# Substitutions in a nanobody against a Listeria BIG2 domain

The surface covered by the binder was a patch of strands and loops on a BIG2 domain-containing protein from Listeria monocytogenes, where valines and glycines lay near acidic residues. The binder was a nanobody (VHH). All structures and outcomes here were computed, not measured, and real binding may differ.

Target sequence: MEPTSVTVDSASKTVKVGETIKITAGVLPSGAPQDVTFTSSDEAKATVANDGTLTGVAKTTSAITVKVKTVSKPSIFKDVSVTVTDA

Starting nanobody: EVQLVESGGGLVQAGGSLRLSCAASGFILSNAIYYWYRQAPGKEREWVAAITGKGATGYADSVKGRFTISRDNSKNTVYLQMNSLKPEDTAVYYCNVIEILTGGRALTYWGQGTQVTVSS

Numbering ran sequentially along each chain, not by an antibody scheme. Each variant was made from the running best, initially the starting nanobody, and compared with it.

## 1. I33L

In mutant I33L, predicted target binding was diminished. Ile33 in CDR1 had packed against the target's Thr55 and Val57, whereas leucine reached only Thr55. The two side chains are equal in size, so the shifted branch point probably fitted less well. Ile33 stayed.

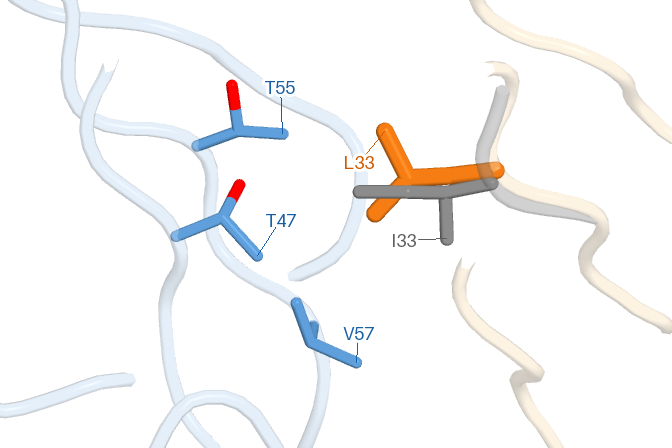
I33L beside target Thr47, Thr55 and Val57, with the old side chain gray, the new one orange and target residues blue. Throughout, dashed lines are the polar contacts of just the one model drawn; the description keeps to bonds found in a majority of the models.

## 2. Y35N

For the binder in complex with the target, Y35N was predicted to reduce affinity sharply. Tyr35 in CDR1 had rested on target Val17, Gly18 and Val57 and hydrogen-bonded to the Gly56 backbone. With asparagine, no reliable pose emerged. The short amide presumably could neither cover that nonpolar surface nor reach the backbone, and it was rejected.

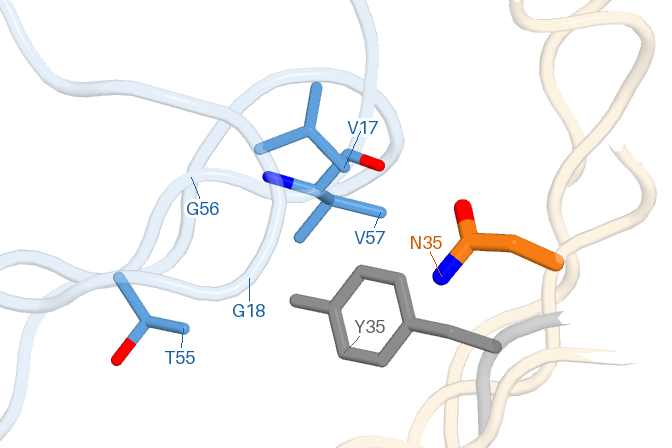
Y35N near target Val17, Gly18, Gly56 and Val57.

## 3. T52A

Judged against the running best, T52A conferred much poorer predicted binding. Thr52 in CDR2 had leaned on target Val57, and the alanine variant could not be placed with confidence. Removing the methyl and hydroxyl groups may have left a gap beside the valine or unsettled the loop. Thr52 was retained.

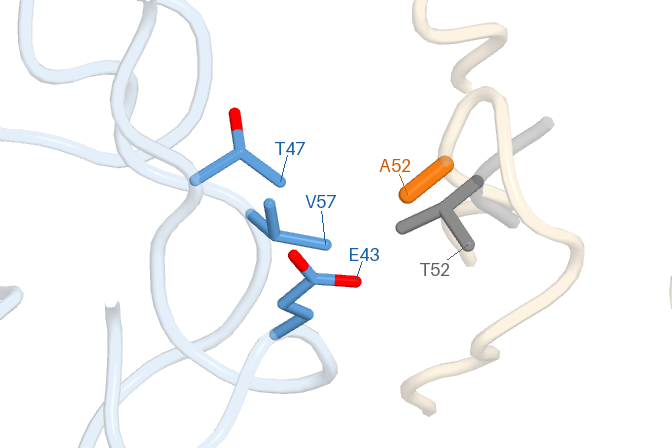
T52A near target Glu43, Thr47 and Val57.

## 4. A56E

The A56E variant was built from the running best and was predicted to be neither stronger nor weaker. Ala56 in CDR2 had touched target Ala44, and glutamate touched Glu43 as well. Any benefit of the added packing may have been offset by bringing like charges together. The substitution was not kept.

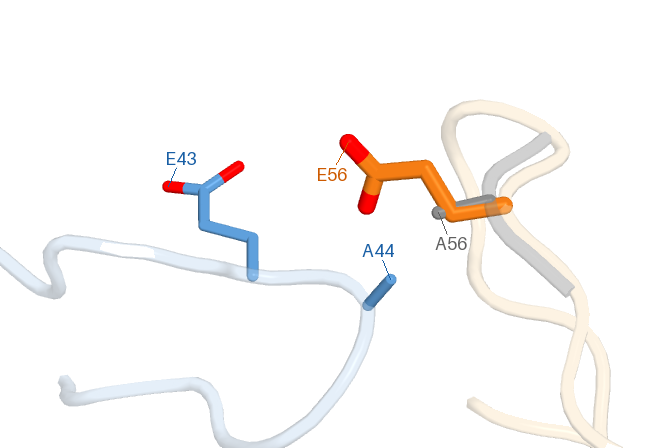
A56E beside target Glu43 and Ala44.

## 5. K54R

Mutant K54R preserved predicted binding. Lys54 in CDR2 had formed a salt bridge with target Glu43, and arginine did the same, suggesting that either long, positive side chain would serve. The binder's Tyr35 also gained a hydrogen bond to the target's Gly18 backbone, without evident benefit. Lys54 remained.

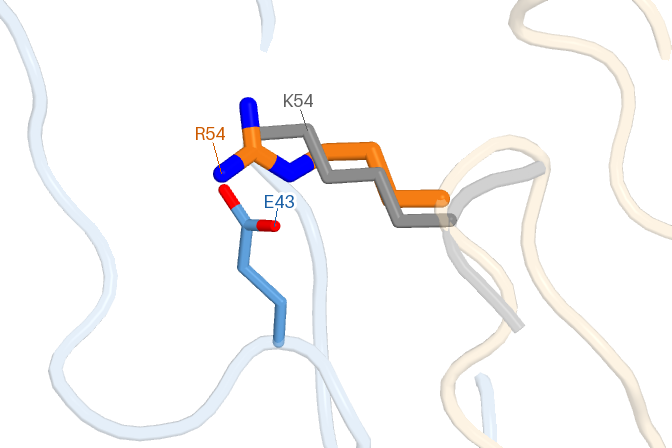
K54R beside target Glu43.

## 6. G104W

In the modelled complex, G104W was an affinity-reducing change. Gly104 in CDR3 had made a backbone hydrogen bond to target Asp51. Tryptophan kept it and added packing against Lys22, so the contacts alone did not explain the decline. The bulky indole may have been awkward to accommodate, and it was dropped.

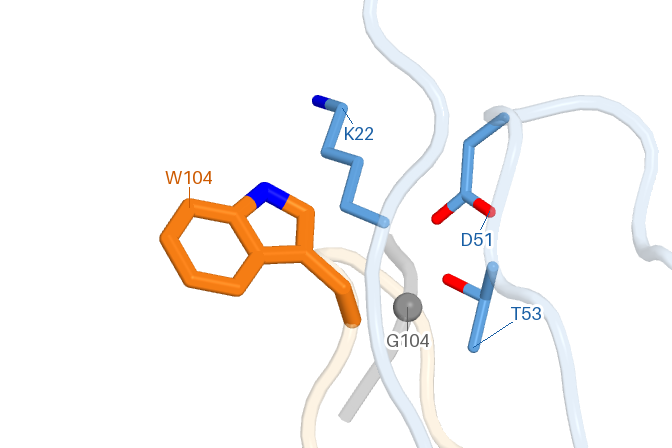
G104W near target Lys22, Asp51 and Thr53.

## 7. Y35L

Relative to the running best, Y35L greatly diminished predicted binding. The tyrosine's contacts with target Val17, Gly18, Gly56 and Val57 gave way to an uncertain pose. Leucine is hydrophobic but has no flat ring or hydroxyl, so nonpolar character alone appeared insufficient. Tyr35 stayed.

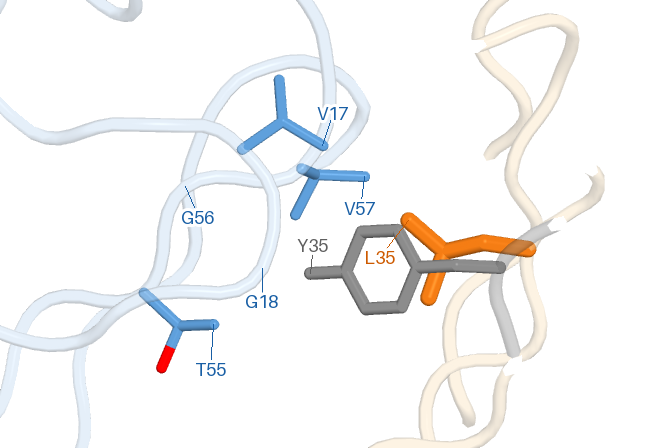
Y35L near target Val17, Gly18, Gly56 and Val57.

## 8. R105G

The R105G variant was expected to bind about as well as the running best. Neither arginine nor glycine at this CDR3 position engaged the target steadily. The neighbouring Gly104 lost its backbone hydrogen bond to target Asp51, apparently at little cost. The substitution was not carried forward.

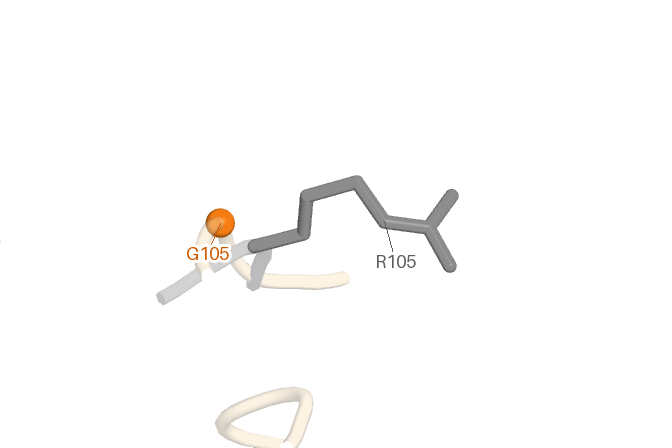
R105G, with no target residue close enough to be drawn.

## 9. Y35R

In mutant Y35R, computed binding fell steeply. No dependable pose replaced the one in which tyrosine had covered target Val17, Gly18 and Val57. Arginine has reach and can donate hydrogen bonds, but its charged, flexible side chain probably suited this nonpolar patch poorly. It was discarded.

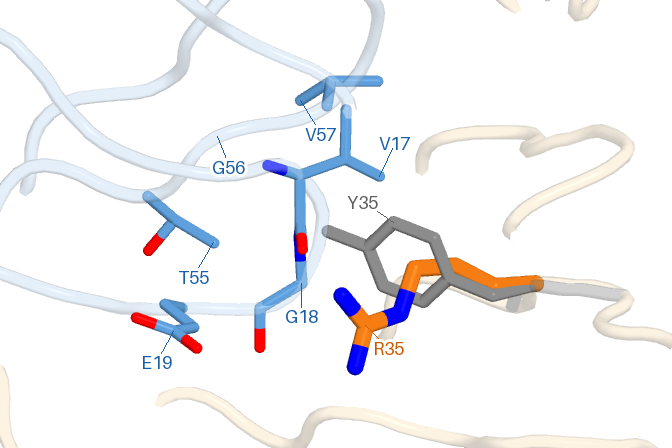
Y35R, laid onto the earlier design's pose, near target Val17, Gly18, Glu19, Gly56 and Val57.

## 10. T108S

For the complex, T108S was predicted to be affinity-neutral. This CDR3 position made no lasting target contact as either threonine or serine. Elsewhere in the binder, Tyr35 gained a hydrogen bond to the backbone of target Gly18, while Ile98 stopped packing on that glycine. The running best was unchanged.

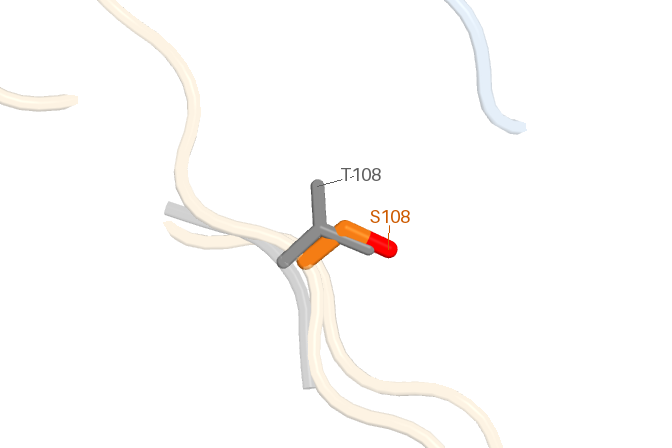
T108S, with no target residue close enough to be drawn.

## 11. I100K

Compared with the running best, I100K conferred far weaker predicted binding. Ile100 in CDR3 had only grazed target Thr20, Ala49, Thr53 and Thr55, yet the lysine variant had no trustworthy pose. Such light contacts hardly explained so large a loss, though a charge may have been costly to bury against these uncharged residues. Ile100 was kept.

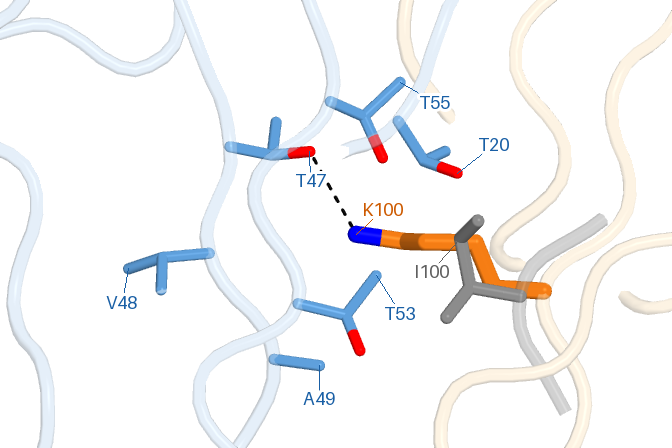
I100K near target Thr20, Ala49, Thr53 and Thr55.

## 12. G104A

The G104A variant was predicted to be the stronger binder. Where glycine had hydrogen-bonded to target Asp51, alanine made backbone hydrogen bonds to Thr20 and Thr53 and packed on Ile21 and Lys22. The binder's Gly103 took over the bond to Asp51, Ile100 settled against target Thr55, and Tyr35 added a hydrogen bond to the Gly18 backbone.

A methyl group restricts the backbone while adding little bulk, which may have let CDR3 seat against the strands in a way that tryptophan did not allow. This variant became the running best.

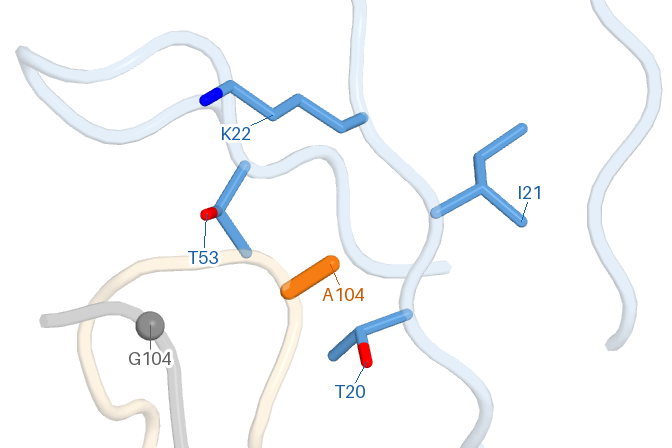
G104A, with the old binder laid onto the new pose, beside target Thr20, Ile21, Lys22 and Thr53.

## 13. Y35M

Mutant Y35M showed greatly diminished predicted binding. Methionine still touched target Val17 and Val57, but lost the tyrosine's packing on Gly18 and its hydrogen bonds to the Gly18 and Gly56 backbone. The binder's Trp47 came off Val17 and its Ala50 came off Val57, while Thr52 and Ala56 picked up target Thr47 and Glu43, respectively. The interface seemed to shift without the ring and hydroxyl to anchor it. Tyr35 was retained.

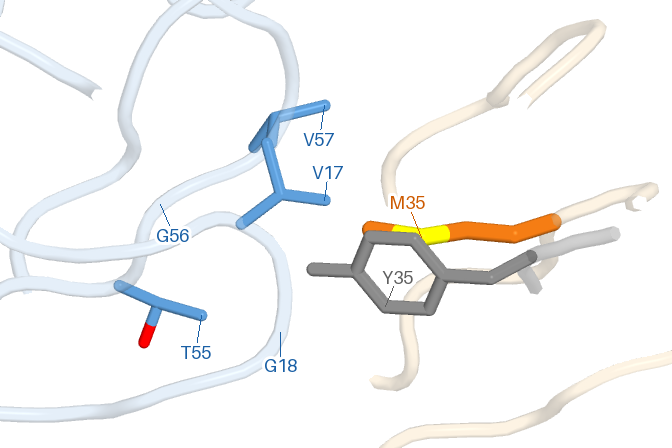
Y35M near target Val17, Gly18, Gly56 and Val57.

## 14. Y35H

In the modelled complex, Y35H was a strongly affinity-reducing change, and it left the pose unresolved. Histidine is aromatic and can hydrogen-bond, but it is shorter and more polar than tyrosine. It probably could not both cover the target's valines and reach the Gly18 and Gly56 backbone. It was not adopted.

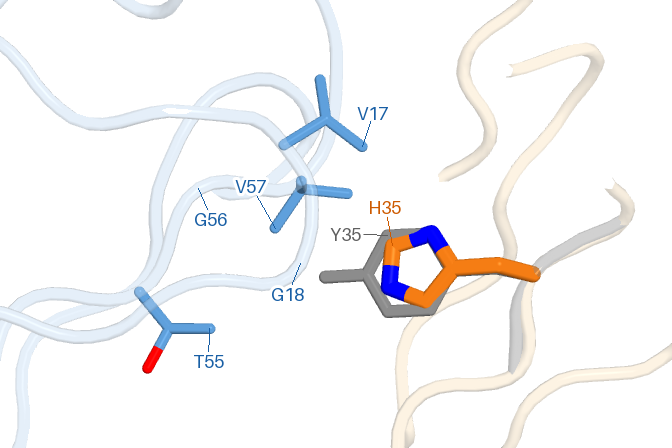
Y35H, laid onto the earlier design's pose, near target Val17, Gly18, Gly56 and Val57.

## 15. T57P

Judged against the running best, T57P lowered predicted binding. Threonine and proline at this CDR2 position both merely brushed target Ala44, so the contacts offered no explanation. Proline removes a backbone NH and restricts the chain, which may have disturbed CDR2. Thr57 stayed.

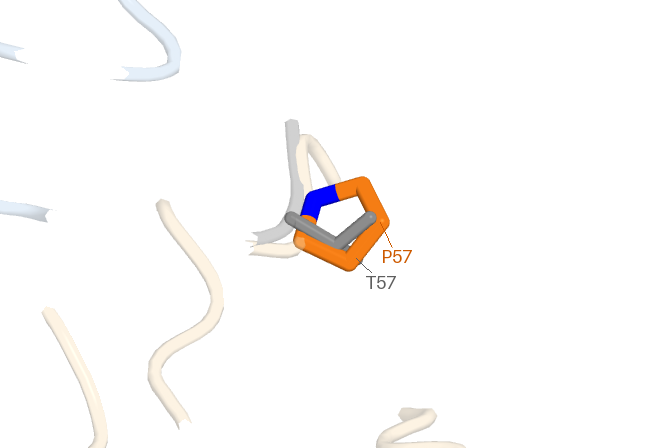
T57P, with no target residue close enough to be drawn.

## 16. I98L

Built from the running best, the I98L variant was the stronger binder in prediction. Ile98 in CDR3 had been making only glancing contact with target Gly18, whereas leucine packed against it. Branching farther from the backbone probably brought nonpolar bulk closer to the surface that glycine leaves exposed. The substitution was kept.

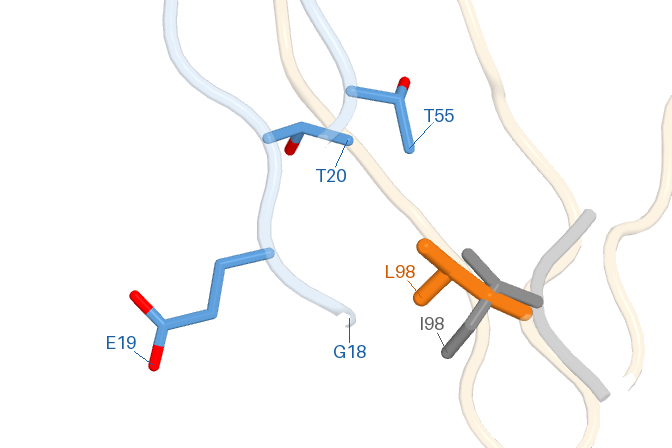
I98L near target Gly18, Glu19, Thr20 and Thr55.

## The final design

The best design overall carried G104A and I98L. It had a confidently modelled interface and was predicted to bind better than the starting nanobody.

Final nanobody: EVQLVESGGGLVQAGGSLRLSCAASGFILSNAIYYWYRQAPGKEREWVAAITGKGATGYADSVKGRFTISRDNSKNTVYLQMNSLKPEDTAVYYCNVLEILTGARALTYWGQGTQVTVSS

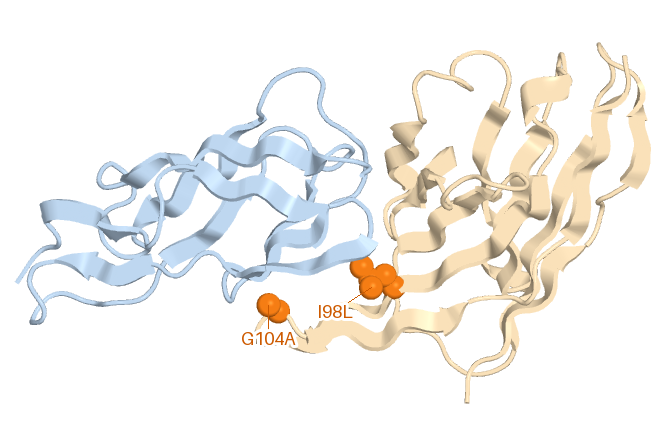
The whole final complex, with the target pale blue, the binder pale orange and the side chains that differ from the start as orange spheres.

## What the target wanted from a binder

The predictions favored tyrosine at binder position 35, spanning target Val17, Gly18 and Val57 while hydrogen-bonding to the backbone. Every replacement tried, whether polar, charged, aliphatic or aromatic, fared far worse. Around it, the binder's Trp47 covered Val17, Ala58 and Asp86, and its Ala50 and Thr52 met Val57. Threonine was strongly preferred to alanine at 52. Isoleucine was preferred to leucine at 33, although it packed only on target Thr55 in the final model.

In CDR3, the predictions favored modest nonpolar side chains: leucine at 98 against target Gly18, isoleucine at 100 against Thr55, and alanine at 104 against Ile21 and Lys22, with its backbone bonded to Thr20 and Thr53. Either lysine or arginine at 54 paired with target Glu43, and positions 56, 105 and 108 tolerated the substitutions tried. The changes to avoid, by these predictions, were replacing Tyr35, shrinking Thr52, and placing lysine at 100, tryptophan at 104 or proline at 57.